Engineer: Which surface of the target does the binder cover? The target is a RelE/ParE family toxin, from a type II toxin-antitoxin system in Pseudomonadota, and the binder is a nanobody. Both chains are numbered straight through from their first residue.
Target sequence: MSAYHVEIAPGAERDIQEAFLWYVERNRLMADAFRAEVFDSIDRVGTSPLGKAADTLGNRSRVLHRFPYSVVYEVTENTVTILAVAHHRRLPGYWRAKTQR
Starting nanobody: DVQLVESGGGVVQPGGSLRLSCVASGYISSGWSAGWYRQAPGKEREKVAHIYILGRTNYADSAKGRFTISRDESKNTVYLQMNSLRPEDTAAYYCRARDLDSDADYWGQGTLVTVSS

Predicted complex (target, then binder):
Amino acid sequence: MSAYHVEIAPGAERDIQEAFLWYVERNRLMADAFRAEVFDSIDRVGTSPLGKAADTLGNRSRVLHRFPYSVVYEVTENTVTILAVAHHRRLPGYWRAKTQR
Amino acid sequence: DVQLVESGGGVVQPGGSLRLSCVASGYISSGWSAGWYRQAPGKEREKVAHIYILGRTNYADSAKGRFTISRDESKNTVYLQMNSLRPEDTAAYYCRARDLDSDADYWGQGTLVTVSS
Repeated sequence: MSAYHVEIAPGAERDIQEAFLWYVERNRLMADAFRAEVFDSIDRVGTSPLGKAADTLGNRSRVLHRFPYSVVYEVTENTVTILAVAHHRRLPGYWRAKTQR
Repeated sequence: DVQLVESGGGVVQPGGSLRLSCVASGYISSGWSAGWYRQAPGKEREKVAHIYILGRTNYADSAKGRFTISRDESKNTVYLQMNSLRPEDTAAYYCRARDLDSDADYWGQGTLVTVSS
């Protein structure tokens, strides 16, 4: 079993920070639960990154259980890169900053 | 402008300990992440440890169990506690900080760690 290196892209870090601050201003217990679940999901992605199918752009995702967010990631060689922690109401692909298809 | 200044490097015997400090001067937003990298002579620079937003840490396999990264946000300082040092830990150690609001990426000038018998 090969180990995957997990990296969190700046955009995903920003997503996590923004979501956490939103919850902390409303309910600190929910903020703590969000923090715990998002990092648990990142750990699970790092352990078994190929368990989810890639989409046509090579992105994979894992839906959080208790929160309306998904951990979006890609796998290259031995590295899992967390690209976004996307709220379900956001447009798919915003983390690539594309305006055209 | 942000400057990162590392300190705490030096010469130590195998099995010894050192604590590196990295102080960020200037303005950095409340949302930042930081890490330590090292480069030995003739080798490529490698990540040693990183501390993400909200305190999540990540370590290179060579550092895991021996090194601990931590951060004091009130002092804009990142630390690397290095225990059980080995000769192969000999390198220049560099601090890196990333301001998540501006996407600015900063590097320090480095501090030398020498582990020799």

Analyst: It covers a mostly helical face. Helix residues P10, E13, R14, I16, Q17, F20, R35, F39, I42 and D43 supply most of it, the strand residues V6, E7 and I8 run alongside, and A3 and A9 add a little loop. So greasy patches around I8, F20 and F39 sit among charged E13, R14, R35 and D43. Every structure here is modelled, and every verdict on binding is computed from the predicted interface; nothing is measured.

Engineer: What does the nanobody place there at the start?

Analyst: In CDR1, S33 hydrogen-bonds to the target's E13. In CDR2, Y52 lies against I8 and E13, I53 against E13 and Q17, and L54 against F20, R35 and F39. The backbones of I53 and L54 also bond to E13 and R35. R56 rests on F39 and pairs with D43, while N58 bonds to the backbone of V6. In CDR3, R98 meets P10, L100 meets P10 and E13 and bonds to R14 through its backbone, and D103 pairs with R14.

Engineer: The first candidate is N58R, at the CDR2 residue whose side chain bonds to the backbone of V6. In what direction, if any, would it move predicted binding?

Analyst: Downward, so the mutation is dropped. The model gives no trustworthy placement for R58. A likely reason is size: arginine is much bulkier than asparagine.

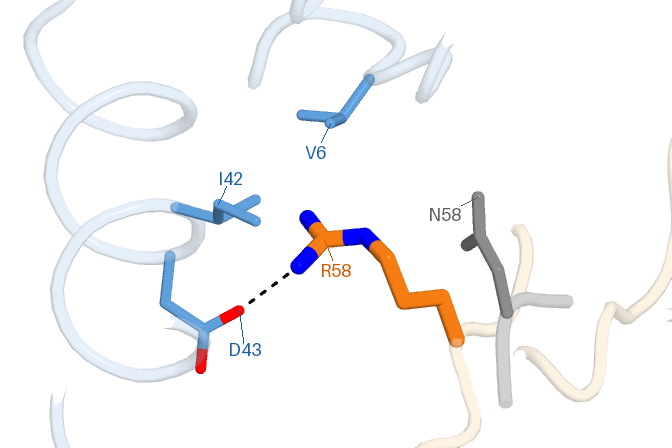
Close-up of N58R, with the old side chain in gray, the new one in orange and target residues V6, I42 and D43 in blue. Each close-up shows one of several predicted models, with close polar atoms joined by dashes; a bond that most other predictions lack is treated as absent in the text.

Engineer: Next is Y52I, also in CDR2, where Y52 lies against I8 and E13. How does it change predicted binding?

Analyst: It erodes it, by a large margin, and the starting design stays the best so far. I52 has no reliable modelled position. Isoleucine is greasy enough for I8, but it lacks tyrosine's aromatic ring and polar hydroxyl, which probably matters beside E13.

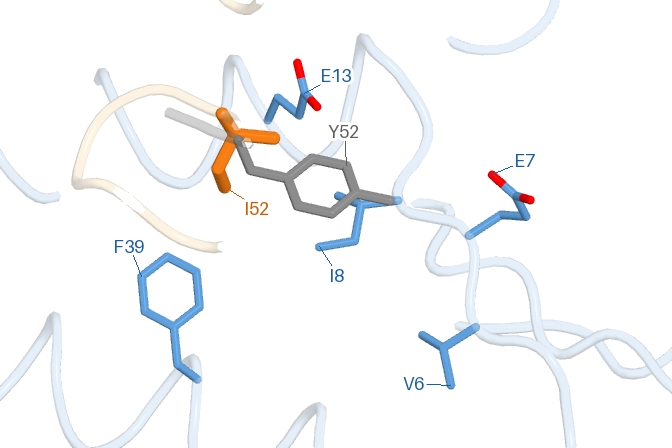
Close-up of Y52I, with target residues V6, E7, I8, E13 and F39.

Engineer: Now a triple candidate, Y52H+R56G+R98I. Y52 covers I8 and E13, R56 rests on F39 and pairs with D43, and R98 in CDR3 sits against P10. Does it help or harm?

Analyst: It harms, by the prediction, and severely. It is set aside, and none of the three new residues is placed with confidence. R56G removes a whole side chain and its charge, which may contribute, but the blame can't be divided among the three.

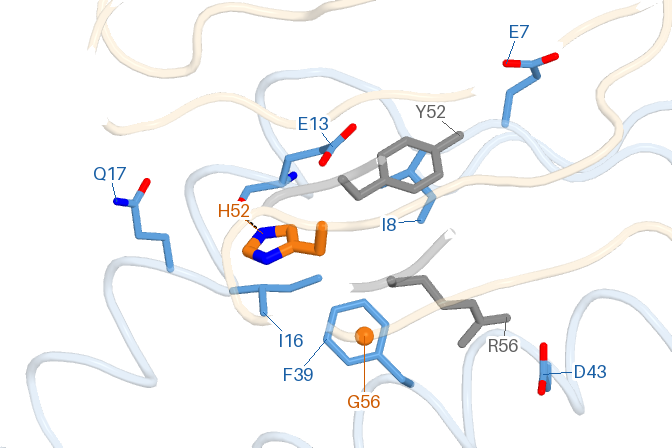
Close-up of Y52H and R56G, with target residues E7, I8, E13, I16, Q17, F39 and D43.

Engineer: Then D103A, in CDR3, where D103 forms a salt bridge with R14. What is the expected outcome relative to the best design so far?

Analyst: Likely comparable, so nothing is carried forward. A103 has no steady contact with the target, yet the prediction hardly moves. The salt bridge to R14 therefore seems to add little here.

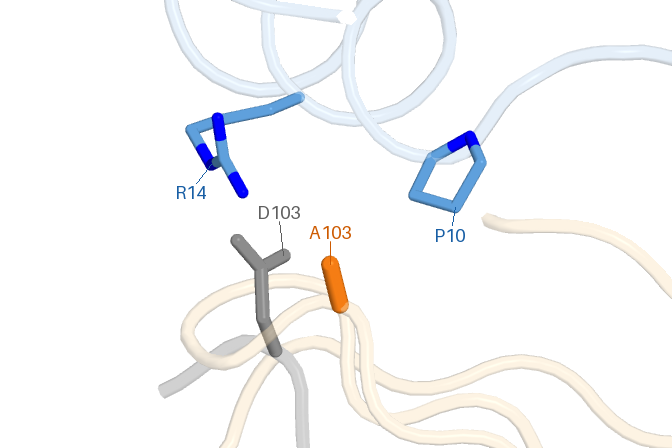
Close-up of D103A, with target residues P10 and R14.

Engineer: R56S goes back to the residue that rests on F39 and pairs with D43. Would this candidate hurt the predicted grip on the target?

Analyst: Yes, it is expected to weaken binding greatly, and R56 stays. The model can't place S56 with confidence. Serine is small and uncharged, so it probably can't replace either the cover over F39 or the charge pairing with D43.

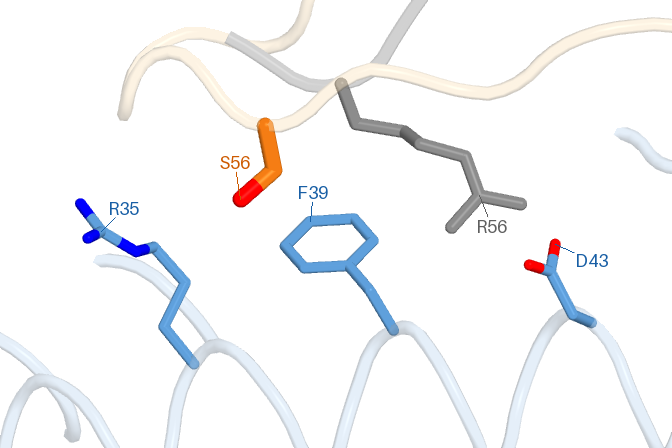
Close-up of R56S, with target residues R35, F39 and D43.

Engineer: The next candidate is S30N+G31N+Y52F. S30 and G31, in CDR1, only graze Q17, while Y52 covers I8 and E13. Which way does predicted binding move, if at all?

Analyst: Sharply downward, and all three mutations are dropped. No dependable pose emerges. Y52F keeps the ring and loses only the hydroxyl, so that polar group may matter, but the two asparagines arrive with it and the cause stays open.

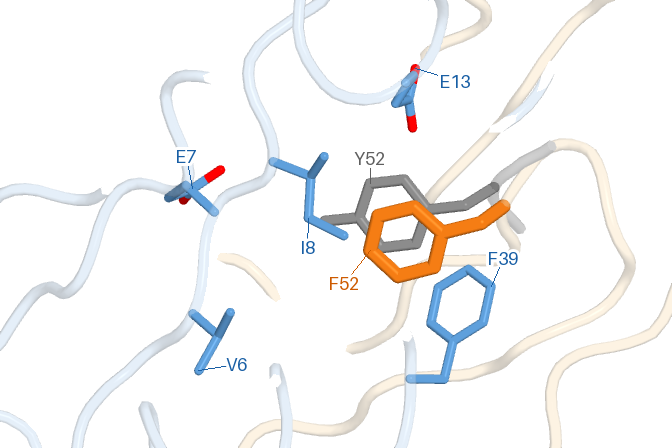
Close-up of Y52F, with target residues V6, E7, I8, E13 and F39.

Engineer: G55H sits in CDR2, where G55 makes only slight contact with R35. Briefly, what does it do to predicted binding?

Analyst: It boosts it, and H55 is carried forward into the best design so far. Yet H55 also makes only slight contact with R35, so the contacts don't explain the gain.

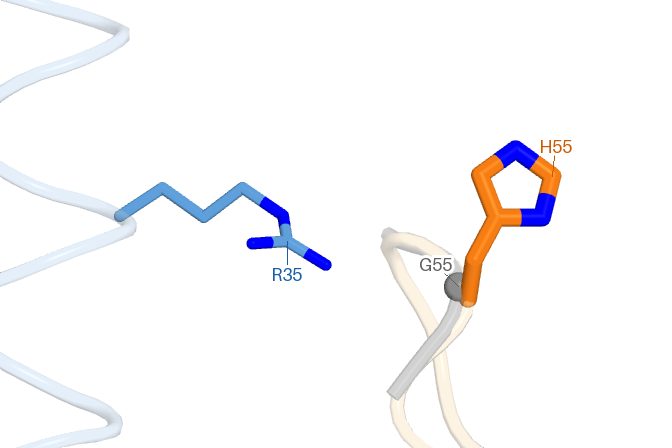
Close-up of G55H, with target residue R35.

Engineer: S33D changes the CDR1 serine that hydrogen-bonds to E13. Plainly, help or harm?

Analyst: Harm, according to the prediction, and a lot of it, so S33 stays. The model has no firm pose for D33. Aspartate would bring a negative charge towards the target's negative E13, and repulsion is the likely problem.

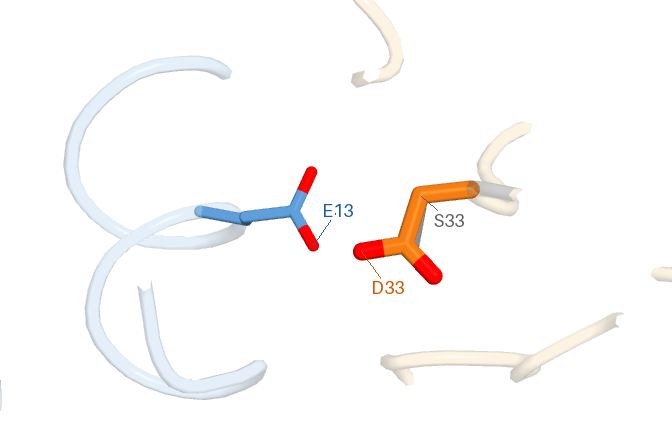
Close-up of S33D, with the variant laid onto the earlier design's pose and target residue E13.

Engineer: R56Y returns to the position over F39 and D43, this time with an aromatic residue. What is expected relative to the best design so far?

Analyst: Likely improved, and Y56 is carried forward. It touches I8 as well as F39 and D43, and it hydrogen-bonds to D43. The charge pairing is gone, but a large aromatic side chain with a polar end seems to suit this mixed patch.

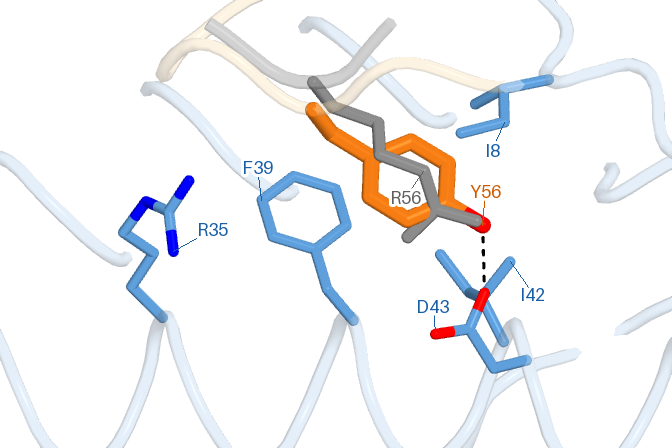
Close-up of R56Y, with target residues I8, R35, F39, I42 and D43.

Engineer: Y52L is next. In the best design so far, Y52 touches I8 and E13 and also bonds to the backbone of I8. Would leucine hurt the predicted grip?

Analyst: Yes, binding is predicted to weaken greatly, and Y52 remains. L52 has no convincing modelled position. Like isoleucine, leucine offers grease without a ring or a hydroxyl, so it can't make the bond to I8.

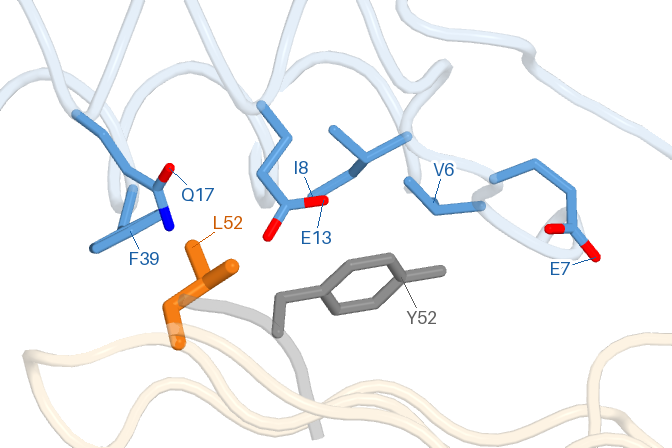
Close-up of Y52L, with target residues V6, E7, I8, E13, Q17 and F39.

Engineer: G31S+W32R+D103S changes two CDR1 residues and one in CDR3. G31 just grazes Q17, W32 has no steady contact, and D103 pairs with R14. In what direction does predicted binding go?

Analyst: Upward, and all three mutations are carried forward together. S31 now hydrogen-bonds to Q17, S103 hydrogen-bonds to R14, and R32 still has no steady contact. N58 loses its bond to the backbone of V6, evidently without spoiling the result. The new bond to Q17 may help, but no candidate tests these changes singly in this design.

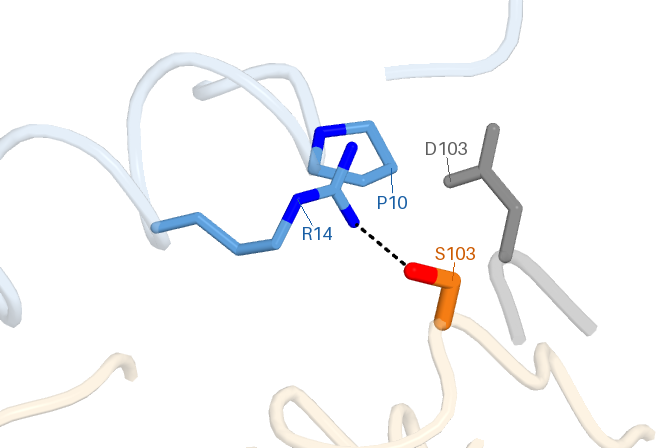
Close-up of D103S, with target residues P10 and R14.

Engineer: S30N now comes alone, at a CDR1 position with no steady target contact. How does it change predicted binding?

Analyst: It leaves it about as it is, and S30 is kept. N30 has no steady contact either, which fits the flat result.

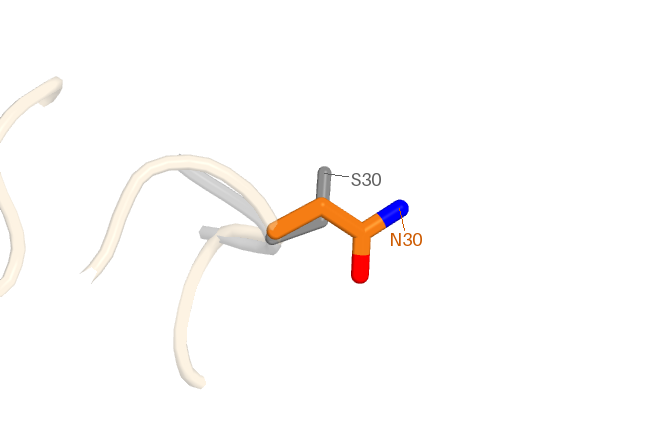
Close-up of S30N, where no target residue is close enough to be drawn.

Engineer: S33E puts a longer acidic residue where S33 bonds to E13. Does it help or harm?

Analyst: It harms predicted binding badly, and S33 stays. E33 sits close to E13 with the same negative charge, so repulsion is again the likely reason. Nearby, R98 loses its salt bridge with E13 and its bond to the backbone of I8, and K47 loses its bond to the backbone of V6. N58 regains its own bond to V6, which doesn't rescue the candidate.

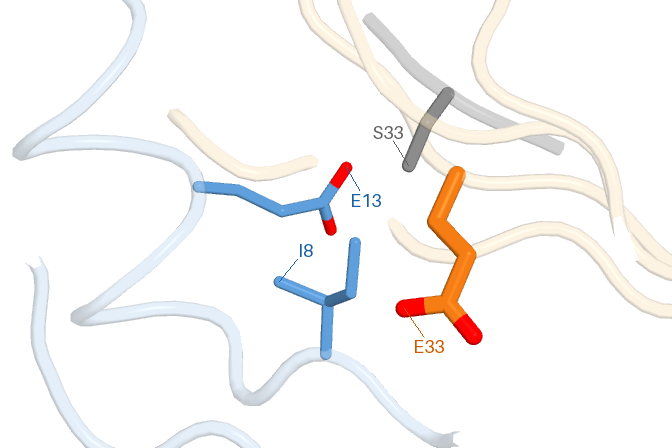
Close-up of S33E, with target residues I8 and E13.

Engineer: Another triple, L54T+Y56E+L100F. L54 nestles against F20, R35 and F39, Y56 covers I8, F39, I42 and D43 and bonds to D43, and L100 touches E13. What is the expected outcome?

Analyst: Likely much impaired relative to the best design so far, which stands. None of the new residues has a reliable pose. Y56E would set a negative charge near D43, a plausible source of trouble, but the three effects can't be separated.

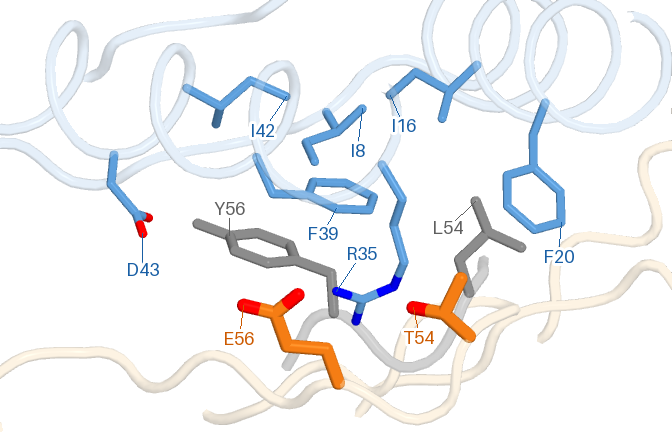
Close-up of L54T and Y56E, with the variant laid onto the earlier design's pose and target residues I8, I16, F20, R35, F39, I42 and D43.

Engineer: S31N+S33E+L54R touches both CDR1 and CDR2. S31 bonds to Q17, S33 bonds to E13, and L54 fills the area around F20, R35 and F39. Would it hurt the predicted grip?

Analyst: Yes, severely, and it goes no further. The modelled pose isn't trustworthy. S33E is already very harmful alone, so it could account for the drop, which leaves S31N and L54R unjudged.

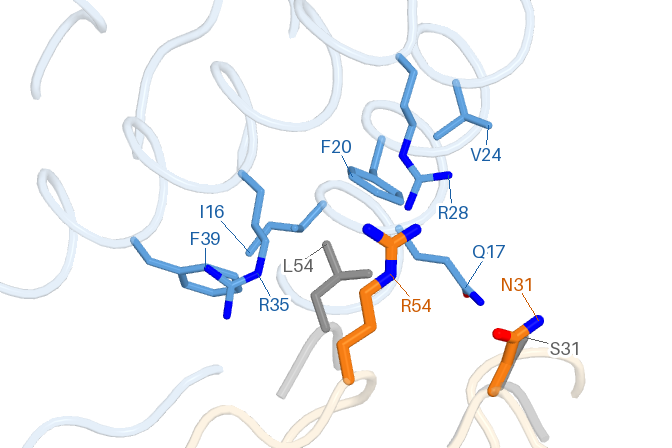
Close-up of L54R and S31N, with the variant laid onto the earlier design's pose and target residues I16, Q17, F20, V24, R28, R35 and F39.

Engineer: I53L+L54A+N58Y stays within CDR2. I53 lies against E13 and Q17 and bonds to E13 through its backbone, L54 covers F20, R35 and F39, and N58 only brushes V6. Which way does predicted binding go?

Analyst: Far downward, and the best design so far is unchanged. Nothing is placed with confidence. L54A trims away most of a greasy side chain beside F20 and F39, which may matter, though no single change can be blamed.

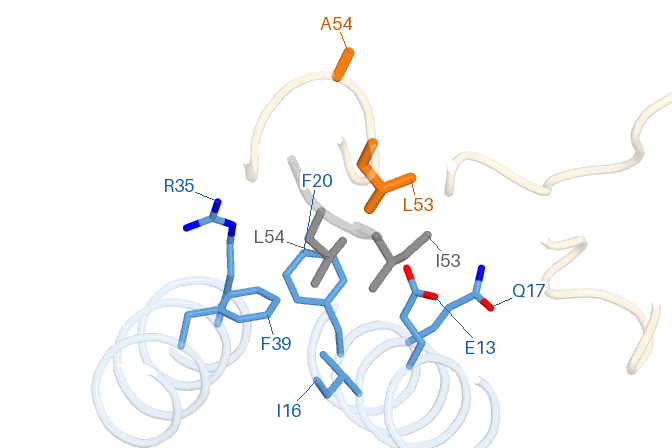
Close-up of I53L and L54A, with the variant laid onto the earlier design's pose and target residues E13, I16, Q17, F20, R35 and F39.

Engineer: S33T+Y56H+L100T makes gentler swaps. S33 bonds to E13, Y56 covers I8, F39, I42 and D43 and bonds to D43, and L100 touches E13. In brief, what happens to predicted binding?

Analyst: It is eroded heavily, and the candidate is dropped. T33 keeps the bond to E13, and H56 keeps F39 and the bond to D43 but loses I8 and I42. T100 moves to P10. The whole pose shifts: I53 loses its backbone bond to E13, and K47 its bond to V6. Y52 leaves E13 and bonds to the backbone of V6, while R96 gains a salt bridge with E7. Histidine's smaller greasy surface may play a part, but the trio can't be untangled.

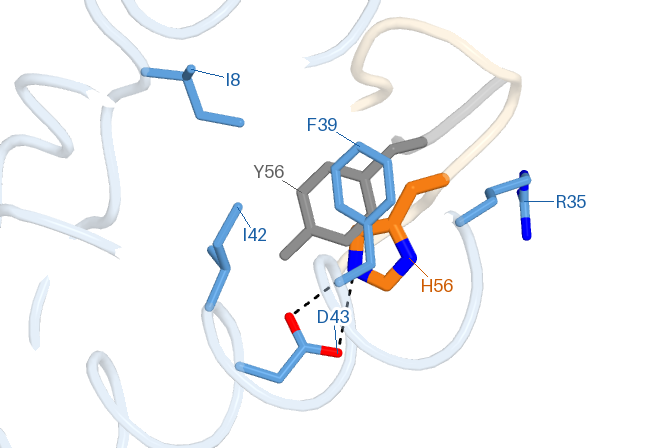
Close-up of Y56H, with target residues I8, R35, F39, I42 and D43.

Engineer: I53Y replaces the isoleucine that lies against E13 and Q17 and bonds to E13 through its backbone. Help or harm?

Analyst: Harm, by a wide predicted margin, so I53 stays. The binder shifts, and Y53 ends up against F39 instead of E13 and Q17. Tyrosine is probably too large for the space isoleucine fills.

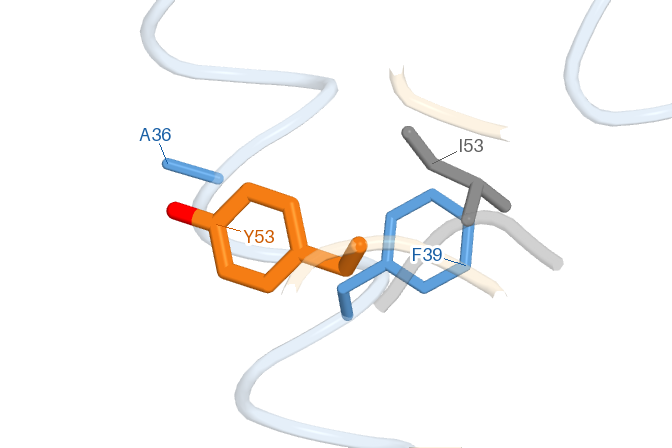
Close-up of I53Y, with the old binder laid onto the new pose and target residues A36 and F39.

Engineer: With every candidate judged, which design is the best overall?

Analyst: The one carrying G31S+W32R+G55H+R56Y+D103S, predicted to bind far better than the start, with a confidently modelled interface.
Final design: DVQLVESGGGVVQPGGSLRLSCVASGYISSSRSAGWYRQAPGKEREKVAHIYILHYTNYADSAKGRFTISRDESKNTVYLQMNSLRPEDTAAYYCRARDLDSSADYWGQGTLVTVSS

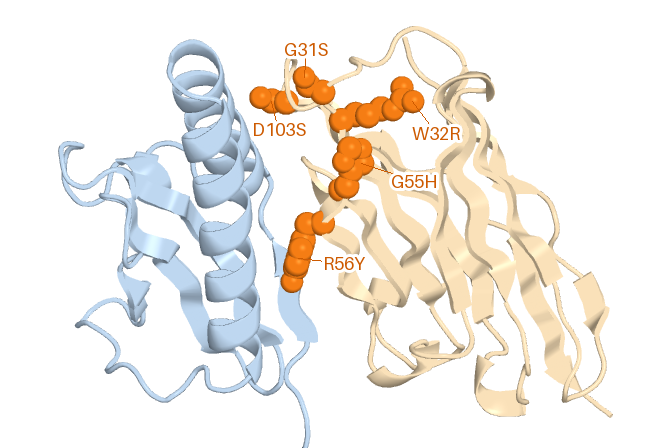
The whole final complex, with the target in pale blue, the binder in pale orange and the side chains that differ from the start as orange spheres.

Engineer: So what does this target want from a binder?

Analyst: The predictions favor a tyrosine at 52, set against I8 and E13; isoleucine and leucine each fail alone, and histidine and phenylalanine fail in company. Position 56 wants a large side chain that covers F39 and also answers D43. Tyrosine does this best and arginine serves, but serine is too little.

Facing E13, position 33 wants a small, uncharged side chain that can hydrogen-bond. Avoid acids there, since both fail alone; threonine keeps the bond, but its worth is unsettled. Position 53 favors isoleucine over tyrosine. Leucine at 54 suits the greasy area by F20 and F39, and every candidate that replaces it does far worse, though always with other changes alongside.

Elsewhere there is more freedom, or more doubt. Position 30 tolerates asparagine, and 103 tolerates losing its charge. At 58, arginine is unfavorable, yet asparagine's bond to V6 seems dispensable. Histidine at 55 is favored for reasons the contacts don't show, serine at 31 is promising but untested alone, and position 100 remains unresolved.